User: The target is the GST C-terminal domain-containing protein from Globodera pallida.

Target sequence: MGEARRRRKEKLRVEVLEPGVKRIFPLFEALLKESGSDYMLPSGLSMVDFQIGNFLYTFTKLESDTIKAYPGLVKYV

Starting minibinder: SEEEEEEEEIEEMIAEVEEEADGDPEVAIAVLVKNFAIILKYMLKRVAKKAAKKGKSSKEKKKNKKIKKLLLQLLKEFISIAKKL

A model of the two together, with the target as the first chain:
């Protein structure tokens, strides 16, 4: 029972989450660059930055290497 | 403002869900992914509201269009992941 749950979590992380995040991170970096404000929206700091930052931080605790390809995201977090 | 109140309500909802993850990053990330569509739809609404205002330069209109496209693609990706989780 515990082994099956662990295998399912690992499968979802490797086969679903990580590939999806690798498609998402360049989009976040492009959005940050396009905003022109150092934050995700052109108007400046807002709650979306805390939510996006929390997502980036939480994923990076699970997998620390992917974000390194995106210096803009490393600086942002 | 009304926008600031909506932001606070969304933050409170997400914080409550993250507390249920009990510090487990794999649970926390799954919950975040499932709720992220709400955040992205809010961002799209805010960008659309600004794009509708008169007096925008051609440069500002092009920037807002690019931002909208990026947000729509992000929304698609998050929804795709959430369906599989």
């Amino acid at each position: 029972m515990g082994e099956a749950r662990r295998r399912r979590k690992e499968k979802l992380r490797v086969e679903v989450l990580e590939p999806g995040v690798k498609r998402i991170f360049p989009l976040f970096e492009a959005l940050l660059k396009e905003s022109g404000s150092d934050y995700m929206l052109p108007s400046g700091l807002s709650m979306v930055d805390f939510q996006i930052g929390n997502f980036l931080y939480t994923f990076t605790k699970l997998e620390s290497d992917t974000i390194k390809a995106y210096p803009g995201l490393v600086k942002y977090v | 403002s009304e926008e600031e109140e909506e932001e606070e309500e969304i933050e409170e909802m997400i914080a409550e869900v993250e507390e249920e993850a009990d510090g487990d990053p794999e649970v926390a990330i799954a919950v975040l992914v499932k709720n992220f569509a709400i955040i992205l739809k809010y961002m799209l609404k805010r960008v659309a509201k600004k794009a509708a205002k008169k007096g925008k330069s051609s440069k500002e209109k092009k920037k807002n269009k690019k931002i909208k496209k990026l947000l729509l693609q992000l929304l698609k990706e998050f929804i795709s992941i959430a369906k599989k989780l």

Every structure and every effect on binding here is a computer prediction rather than a measurement.

The first variant makes the swaps E4D and L32M in the binder. What happens?

Model: Glu4 has no steady contact with the target, while Leu32, in helix 2, rests on the target's Asn54 and Phe55. Predicted affinity increases, and this becomes the working design. Asp4 also stays clear, but Met32 keeps both contacts and adds the target's Thr58. Its longer, flexible side chain may fill the space better, though neither swap is tested alone.

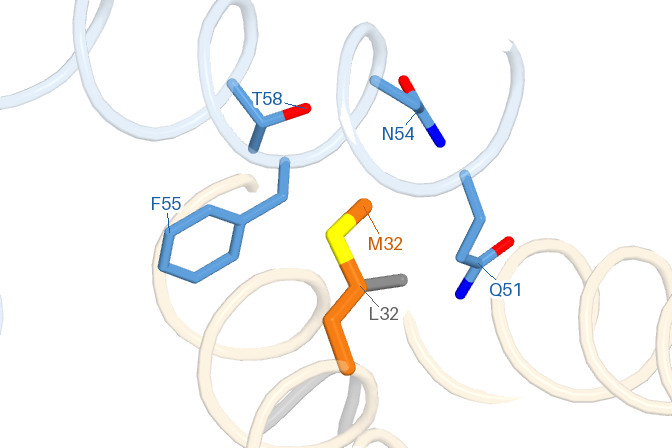
L32M beside the target's Gln51, Asn54, Phe55 and Thr58, with the old side chain gray, the new one orange and target residues blue. These views use one predicted model apiece and draw its polar contacts as dashes; the description keeps to bonds found in a majority of the models.

User: What about D24S with I81S?

Model: Asp24, in a loop, forms a salt bridge with the target's Lys9, and Ile81, in helix 3, lies over its Gly20. Computed binding goes down, so both swaps are dropped. Ser24 finds no steady partner, Ser81 only grazes the target, and the binder's Glu26 loses its salt bridge to target Arg13. Losing either the charge or the nonpolar bulk could be responsible.

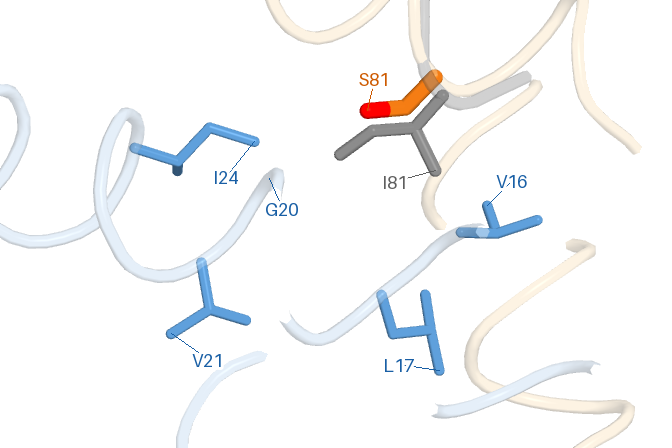
I81S with the target's Leu17, Gly20 and Ile24.

User: And F36Y with M43I?

Model: Both sit in helix 2, with Phe36 against the target's Phe28, Ile52 and Phe55, and Met43 against its Leu41, Val48 and Ile52. The modelled interaction gets much weaker, and the working design stands. Tyr36 hydrogen-bonds to the backbone of target Gln51 but leaves Phe28 and Ile52, while Ile43 keeps only Val48. This greasy patch probably suits neither a hydroxyl nor a shorter, branched side chain.

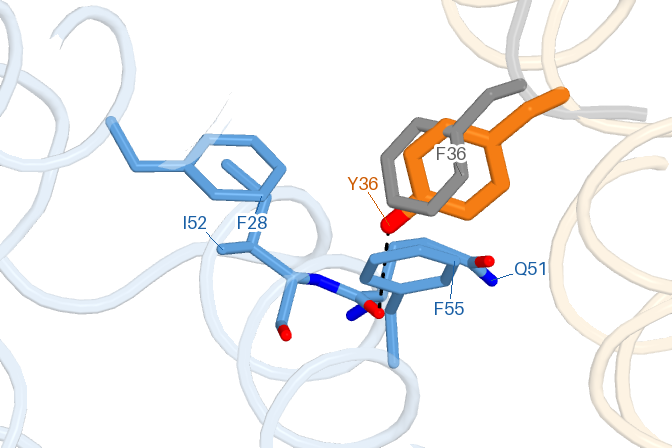
F36Y among the target's Phe28, Gln51, Ile52 and Phe55.

User: How do E11D and L85V fare?

Model: Glu11, in helix 1, leans on the target's Met47, and Leu85, at the binder's tail, brushes target Leu12 and Val16. Predicted affinity decreases, so neither is kept. Val85 settles against Leu12, but Asp11 hardly reaches Met47. Shortening that side chain may cost more than the tail gains.

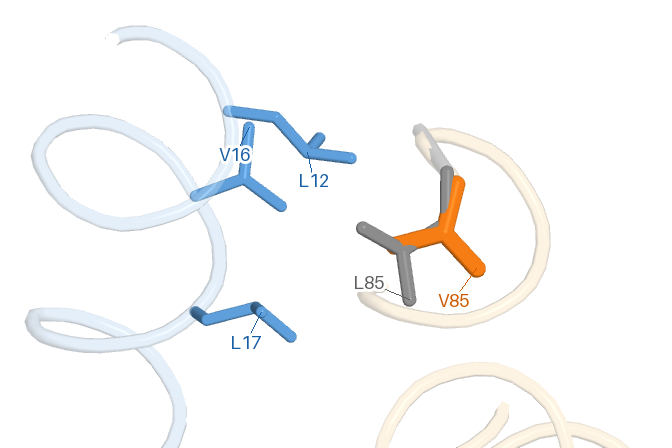
L85V near the target's Leu12, Val16 and Leu17.

User: What does E77V do?

Model: Glu77, in helix 3, lies against the target's Arg23 and Ile24 and pairs with the arginine's charge. Computed binding is about level, and the swap is not adopted. Val77 touches both residues, and the binder's Ile81 now meets Ile24 too. Nonpolar contact may make up for the missing salt bridge.

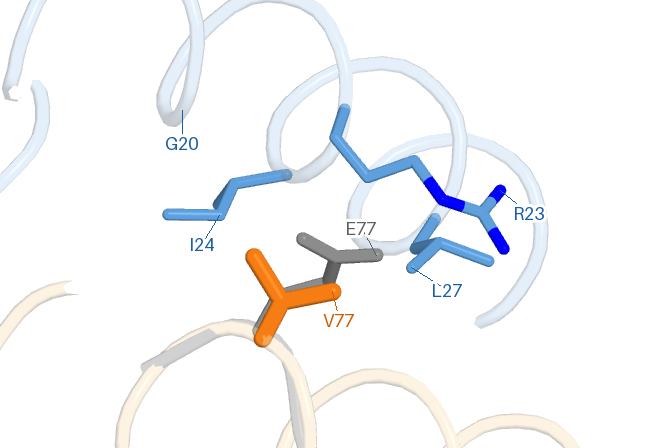
E77V with the target's Gly20, Arg23, Ile24 and Leu27.

User: And L71P?

Model: Leu71, within helix 3, touches the target's Leu31. Predicted affinity decreases sharply, so leucine stays. The variant cannot be placed reliably on the target, leaving its contacts unknown. Proline lacks the backbone hydrogen that a helix uses for bonding, so it probably disrupts helix 3.

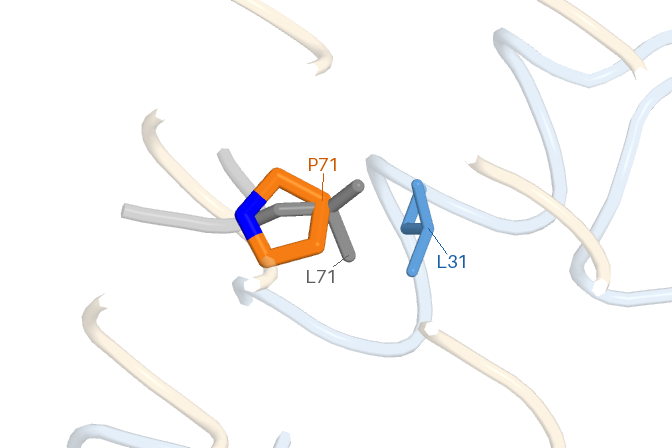
L71P near the target's Leu31, with the variant laid onto the earlier design's pose.

User: What happens with E26M?

Model: Glu26, early in helix 2, forms salt bridges with the target's Lys9 and Arg13 and touches its Leu62. The modelled interaction is essentially unchanged, and the working design keeps glutamate. Met26 lies against the target's Lys9, Leu12, Arg13, Leu17 and Leu62, apparently trading charge pairing for packing of similar value.

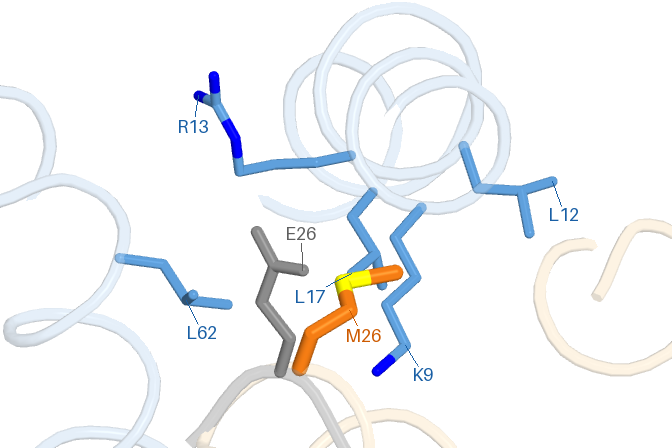
E26M among the target's Lys9, Leu12, Arg13, Leu17 and Leu62.

User: How about D24W?

Model: Asp24 is the loop residue paired with the target's Lys9. With tryptophan there, computed binding goes down, and the swap is discarded. Trp24 only skims target Arg6, and the bridge from binder Glu26 to target Arg13 disappears, as in the serine variant. Both results suggest that this positively charged corner favors an acid at position 24.

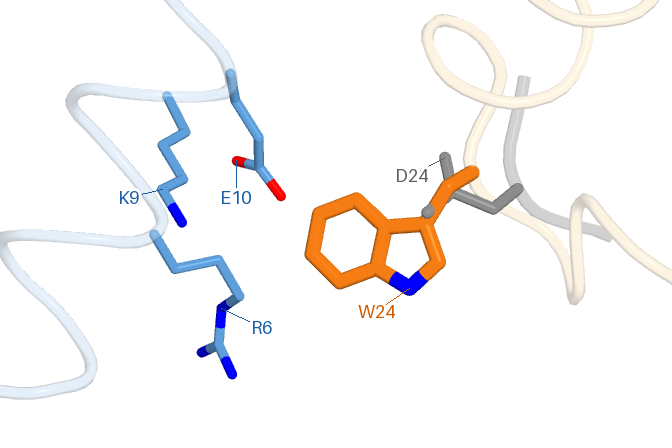
D24W near the target's Arg6, Lys9 and Glu10.

User: What about V17L?

Model: Val17, in helix 1, makes no steady contact with the target. The modelled interaction gets stronger, so V17L joins E4D and L32M in the working design. Leu17 has no steady target partner either, so contacts do not explain the gain. It might improve packing between the binder's own helices.

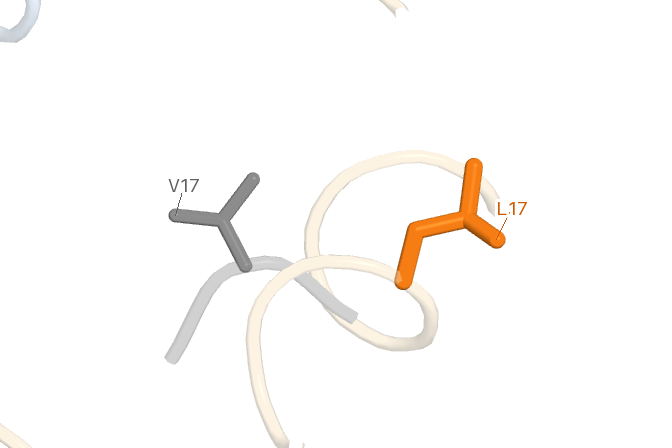
V17L with the old binder laid onto the new pose and no target residue close enough to draw.

User: And I10M together with E77P?

Model: Ile10, in helix 1, rests on the target's Met47, while Glu77 meets its Arg23 and Ile24. Computed binding goes down steeply, and both swaps are rejected. The new residues keep those neighbors, but the Arg23 salt bridge is gone and binder Ile67 leaves target Leu31. Since valine at 77 gives up that bridge without evident cost, proline straining helix 3 is a likelier cause, although Met10 may contribute.

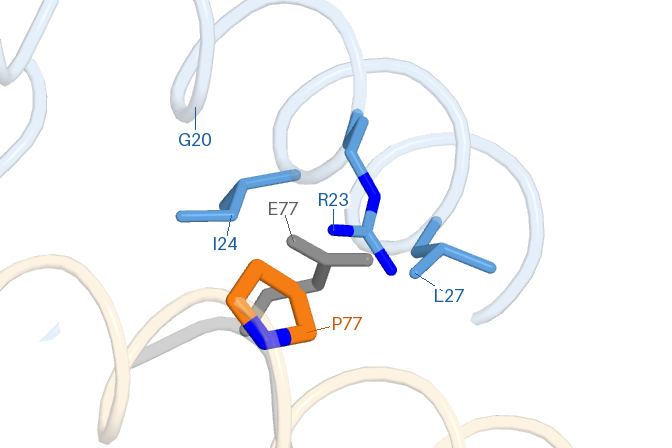
E77P with the target's Gly20, Arg23, Ile24 and Leu27.

User: What does E7R do?

Model: Glu7, in helix 1, also lies against the target's Met47. Predicted affinity decreases, leaving the working design as it is. Arg7 still touches Met47, while farther away binder Val33 loses target Phe55. The charge reversal may matter, but the local contacts offer no clear explanation.

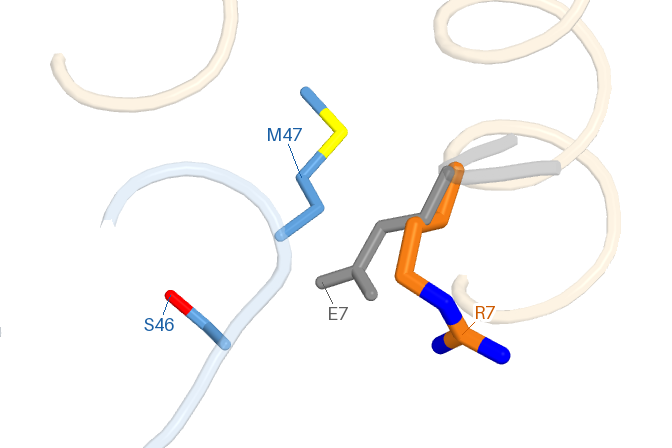
E7R beside the target's Ser46 and Met47.

User: How does K63I fare?

Model: Lys63, in helix 3, sits against the target's Glu34. The modelled interaction gets far weaker, so lysine is retained. Ile63 scarcely reaches Glu34, and the binder's Val33, Phe36 and Tyr42 lose their contacts with target Phe55, Phe28 and Val48, respectively. A branched, nonpolar residue may suit this acidic neighbor poorly and shift how the binder sits.

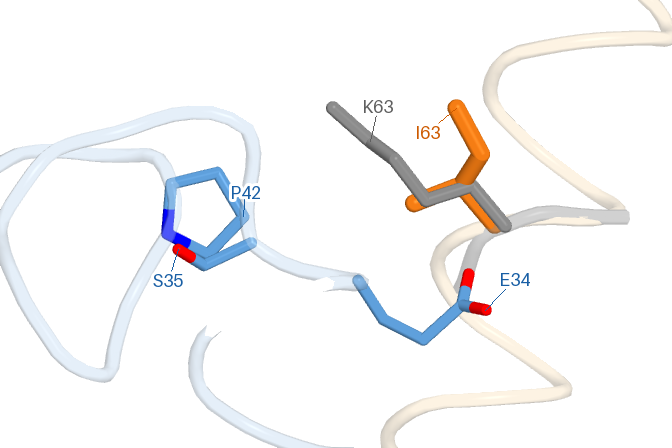
K63I near the target's Glu34, Ser35 and Pro42.

User: What about M43I with L85Y?

Model: Met43 reaches the target's Leu41, Val48 and Ile52, and Leu85 now rests on its Leu12. There is a large decrease in predicted affinity, and neither swap carries forward. Tyr85 adds target Val16, but Ile43 touches only Val48 and Gln51, and the binder's Ile10, Glu11 and Ile14 lose their target contacts. Both variants containing M43I fall steeply, which casts suspicion on isoleucine without isolating it.

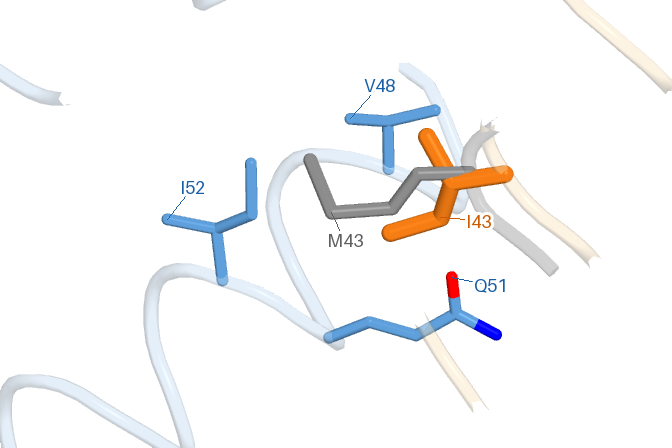
M43I with the target's Val48, Gln51 and Ile52, the old binder laid onto the new pose.

User: And E26K?

Model: In the working design, Glu26 pairs with the target's Arg13 and touches its Leu62. Computed binding goes down, so glutamate stays. Lys26 contacts target Glu10 and Leu62, with no salt bridge. Methionine seems to offset that loss with broader packing, whereas lysine packs less and brings positive charge near the target's Lys9 and Arg13.

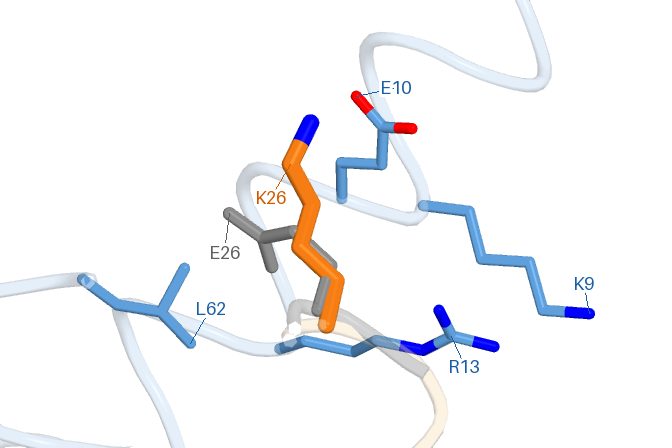
E26K among the target's Lys9, Glu10, Arg13 and Leu62.

User: What happens with V47N and K56S?

Model: The binder's Val47, in helix 2, just brushes target Leu41, and its Lys56, in a loop, has no steady target contact. Computed binding goes up, and both swaps enter the working design. Neither new residue holds on to the target, although binder Glu26 now packs against target Arg13, and binder Val33 against target Leu17. The benefit looks indirect and cannot be assigned to either swap.

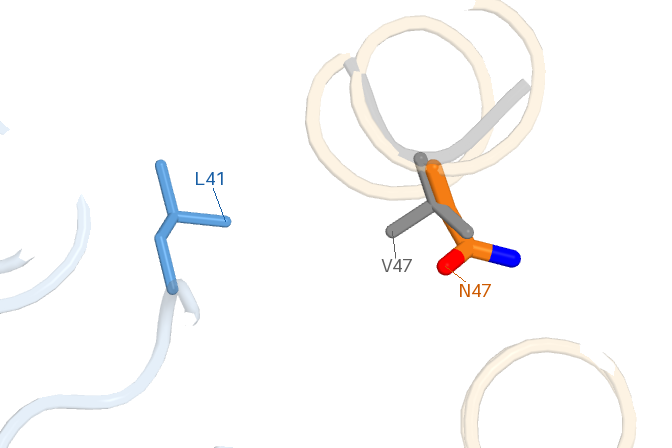
V47N near the target's Leu41.

User: How about I67H with L74W?

Model: Both are in helix 3, where Ile67 touches the target's Leu31 and Glu34, and Leu74 nestles among its Ile24, Leu27 and Phe28. The modelled interaction gets much weaker, and the pair is dropped. No dependable bound arrangement emerges. Tryptophan may be too bulky and histidine too polar, but their effects cannot be separated.

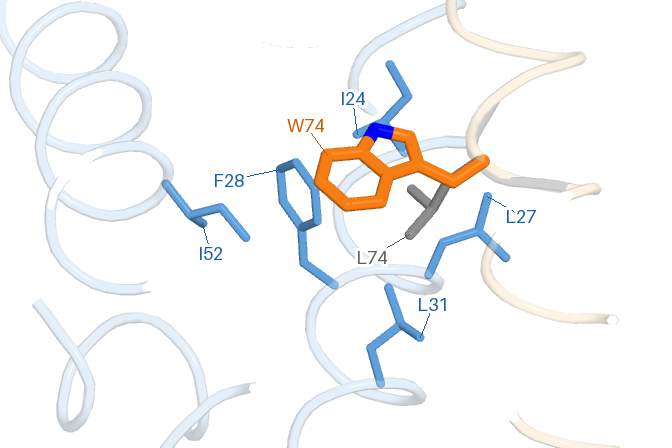
L74W with the target's Ile24, Leu27, Phe28, Leu31 and Ile52.

User: What does M43L do on its own?

Model: Met43 now touches the target's Met40, Leu41, Val48 and Ile52. Predicted affinity decreases, so methionine remains. Leu43 retains only Val48. Like isoleucine, leucine is hydrophobic but branched and shorter, which suggests that this pocket needs methionine's reach and flexibility.

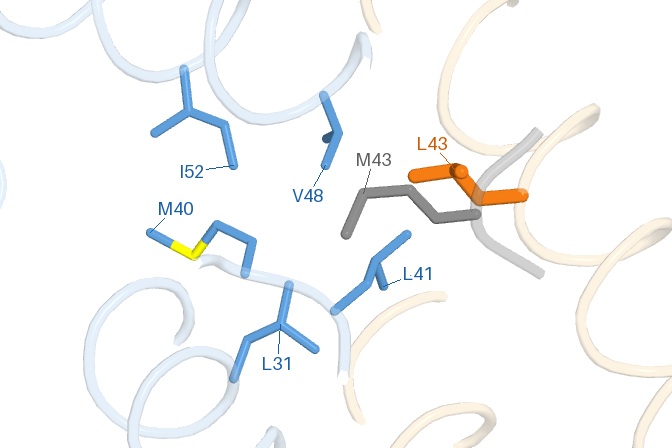
M43L among the target's Met40, Leu41, Val48 and Ile52.

User: And E18Q with V27Q?

Model: Glu18, in helix 1, grazes the target's Gln51 and Asn54, and Val27, in helix 2, skims its Lys9. Computed binding hardly moves, and the swaps are not taken up. Neither glutamine makes steady contact. Binder Asp24 gains a salt bridge with target Lys9, while binder Glu26 moves away from the like-charged target Glu10 but loses some packing. These shifts may cancel out.

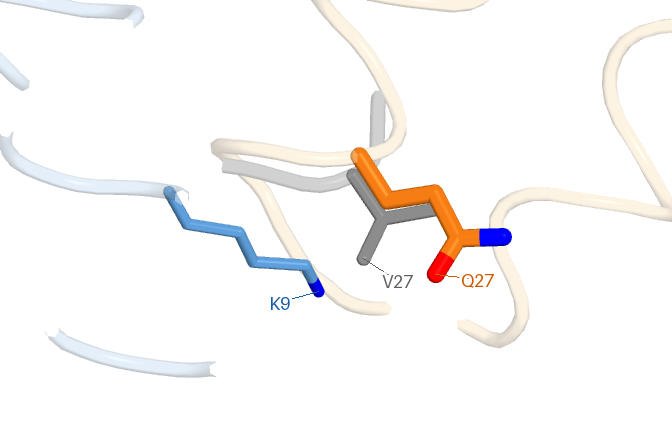
V27Q near the target's Lys9.

User: Which design comes out best overall?

Model: It is the working design carrying E4D, V17L, L32M, V47N and K56S, whose modelled interaction is far stronger than the starting binder's.

Final sequence: SEEDEEEEEIEEMIAELEEEADGDPEVAIAVMVKNFAIILKYMLKRNAKKAAKKGSSSKEKKKNKKIKKLLLQLLKEFISIAKKL

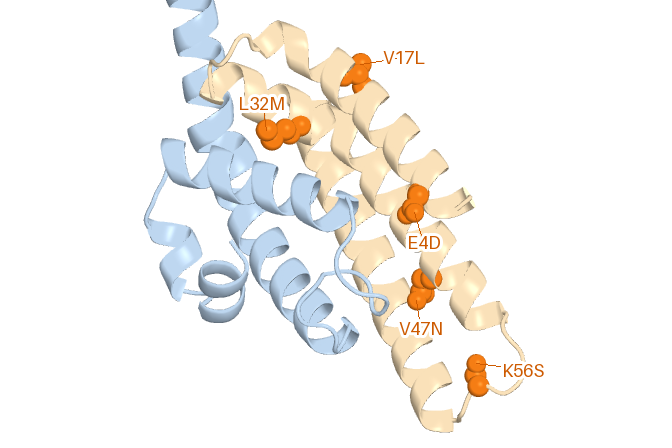
The final complex, with the target pale blue, the binder pale orange and side chains that differ from the start as orange spheres.

User: What does this target want from a binder?

Model: The predictions favor a broad hydrophobic face on helices 2 and 3. The binder's Ile29, Met32, Val33, Phe36 and Phe78 surround the target's Phe55, while its Ile67, Leu70, Leu71 and Leu74 cover the target helix from Ile24 to Leu31. Position 43 does best with a long, unbranched methionine reaching target Leu41 and Ile52, and the binder's Glu7, Ile10 and Glu11 rest on target Met47.

Around that face, the predictions favor aspartate at 24, glutamate or methionine at 26, and lysine over isoleucine at 63. Position 77 accepts glutamate or valine. Positions with no steady target contact can matter too, as leucine at 17 shows.

They argue against proline in helix 3, positive charge at 7 or 26, and branched replacements at 43. Less certainly, because these swaps come in pairs, they also disfavor polar groups at 36, 67 or 81 and a bulky ring at 74.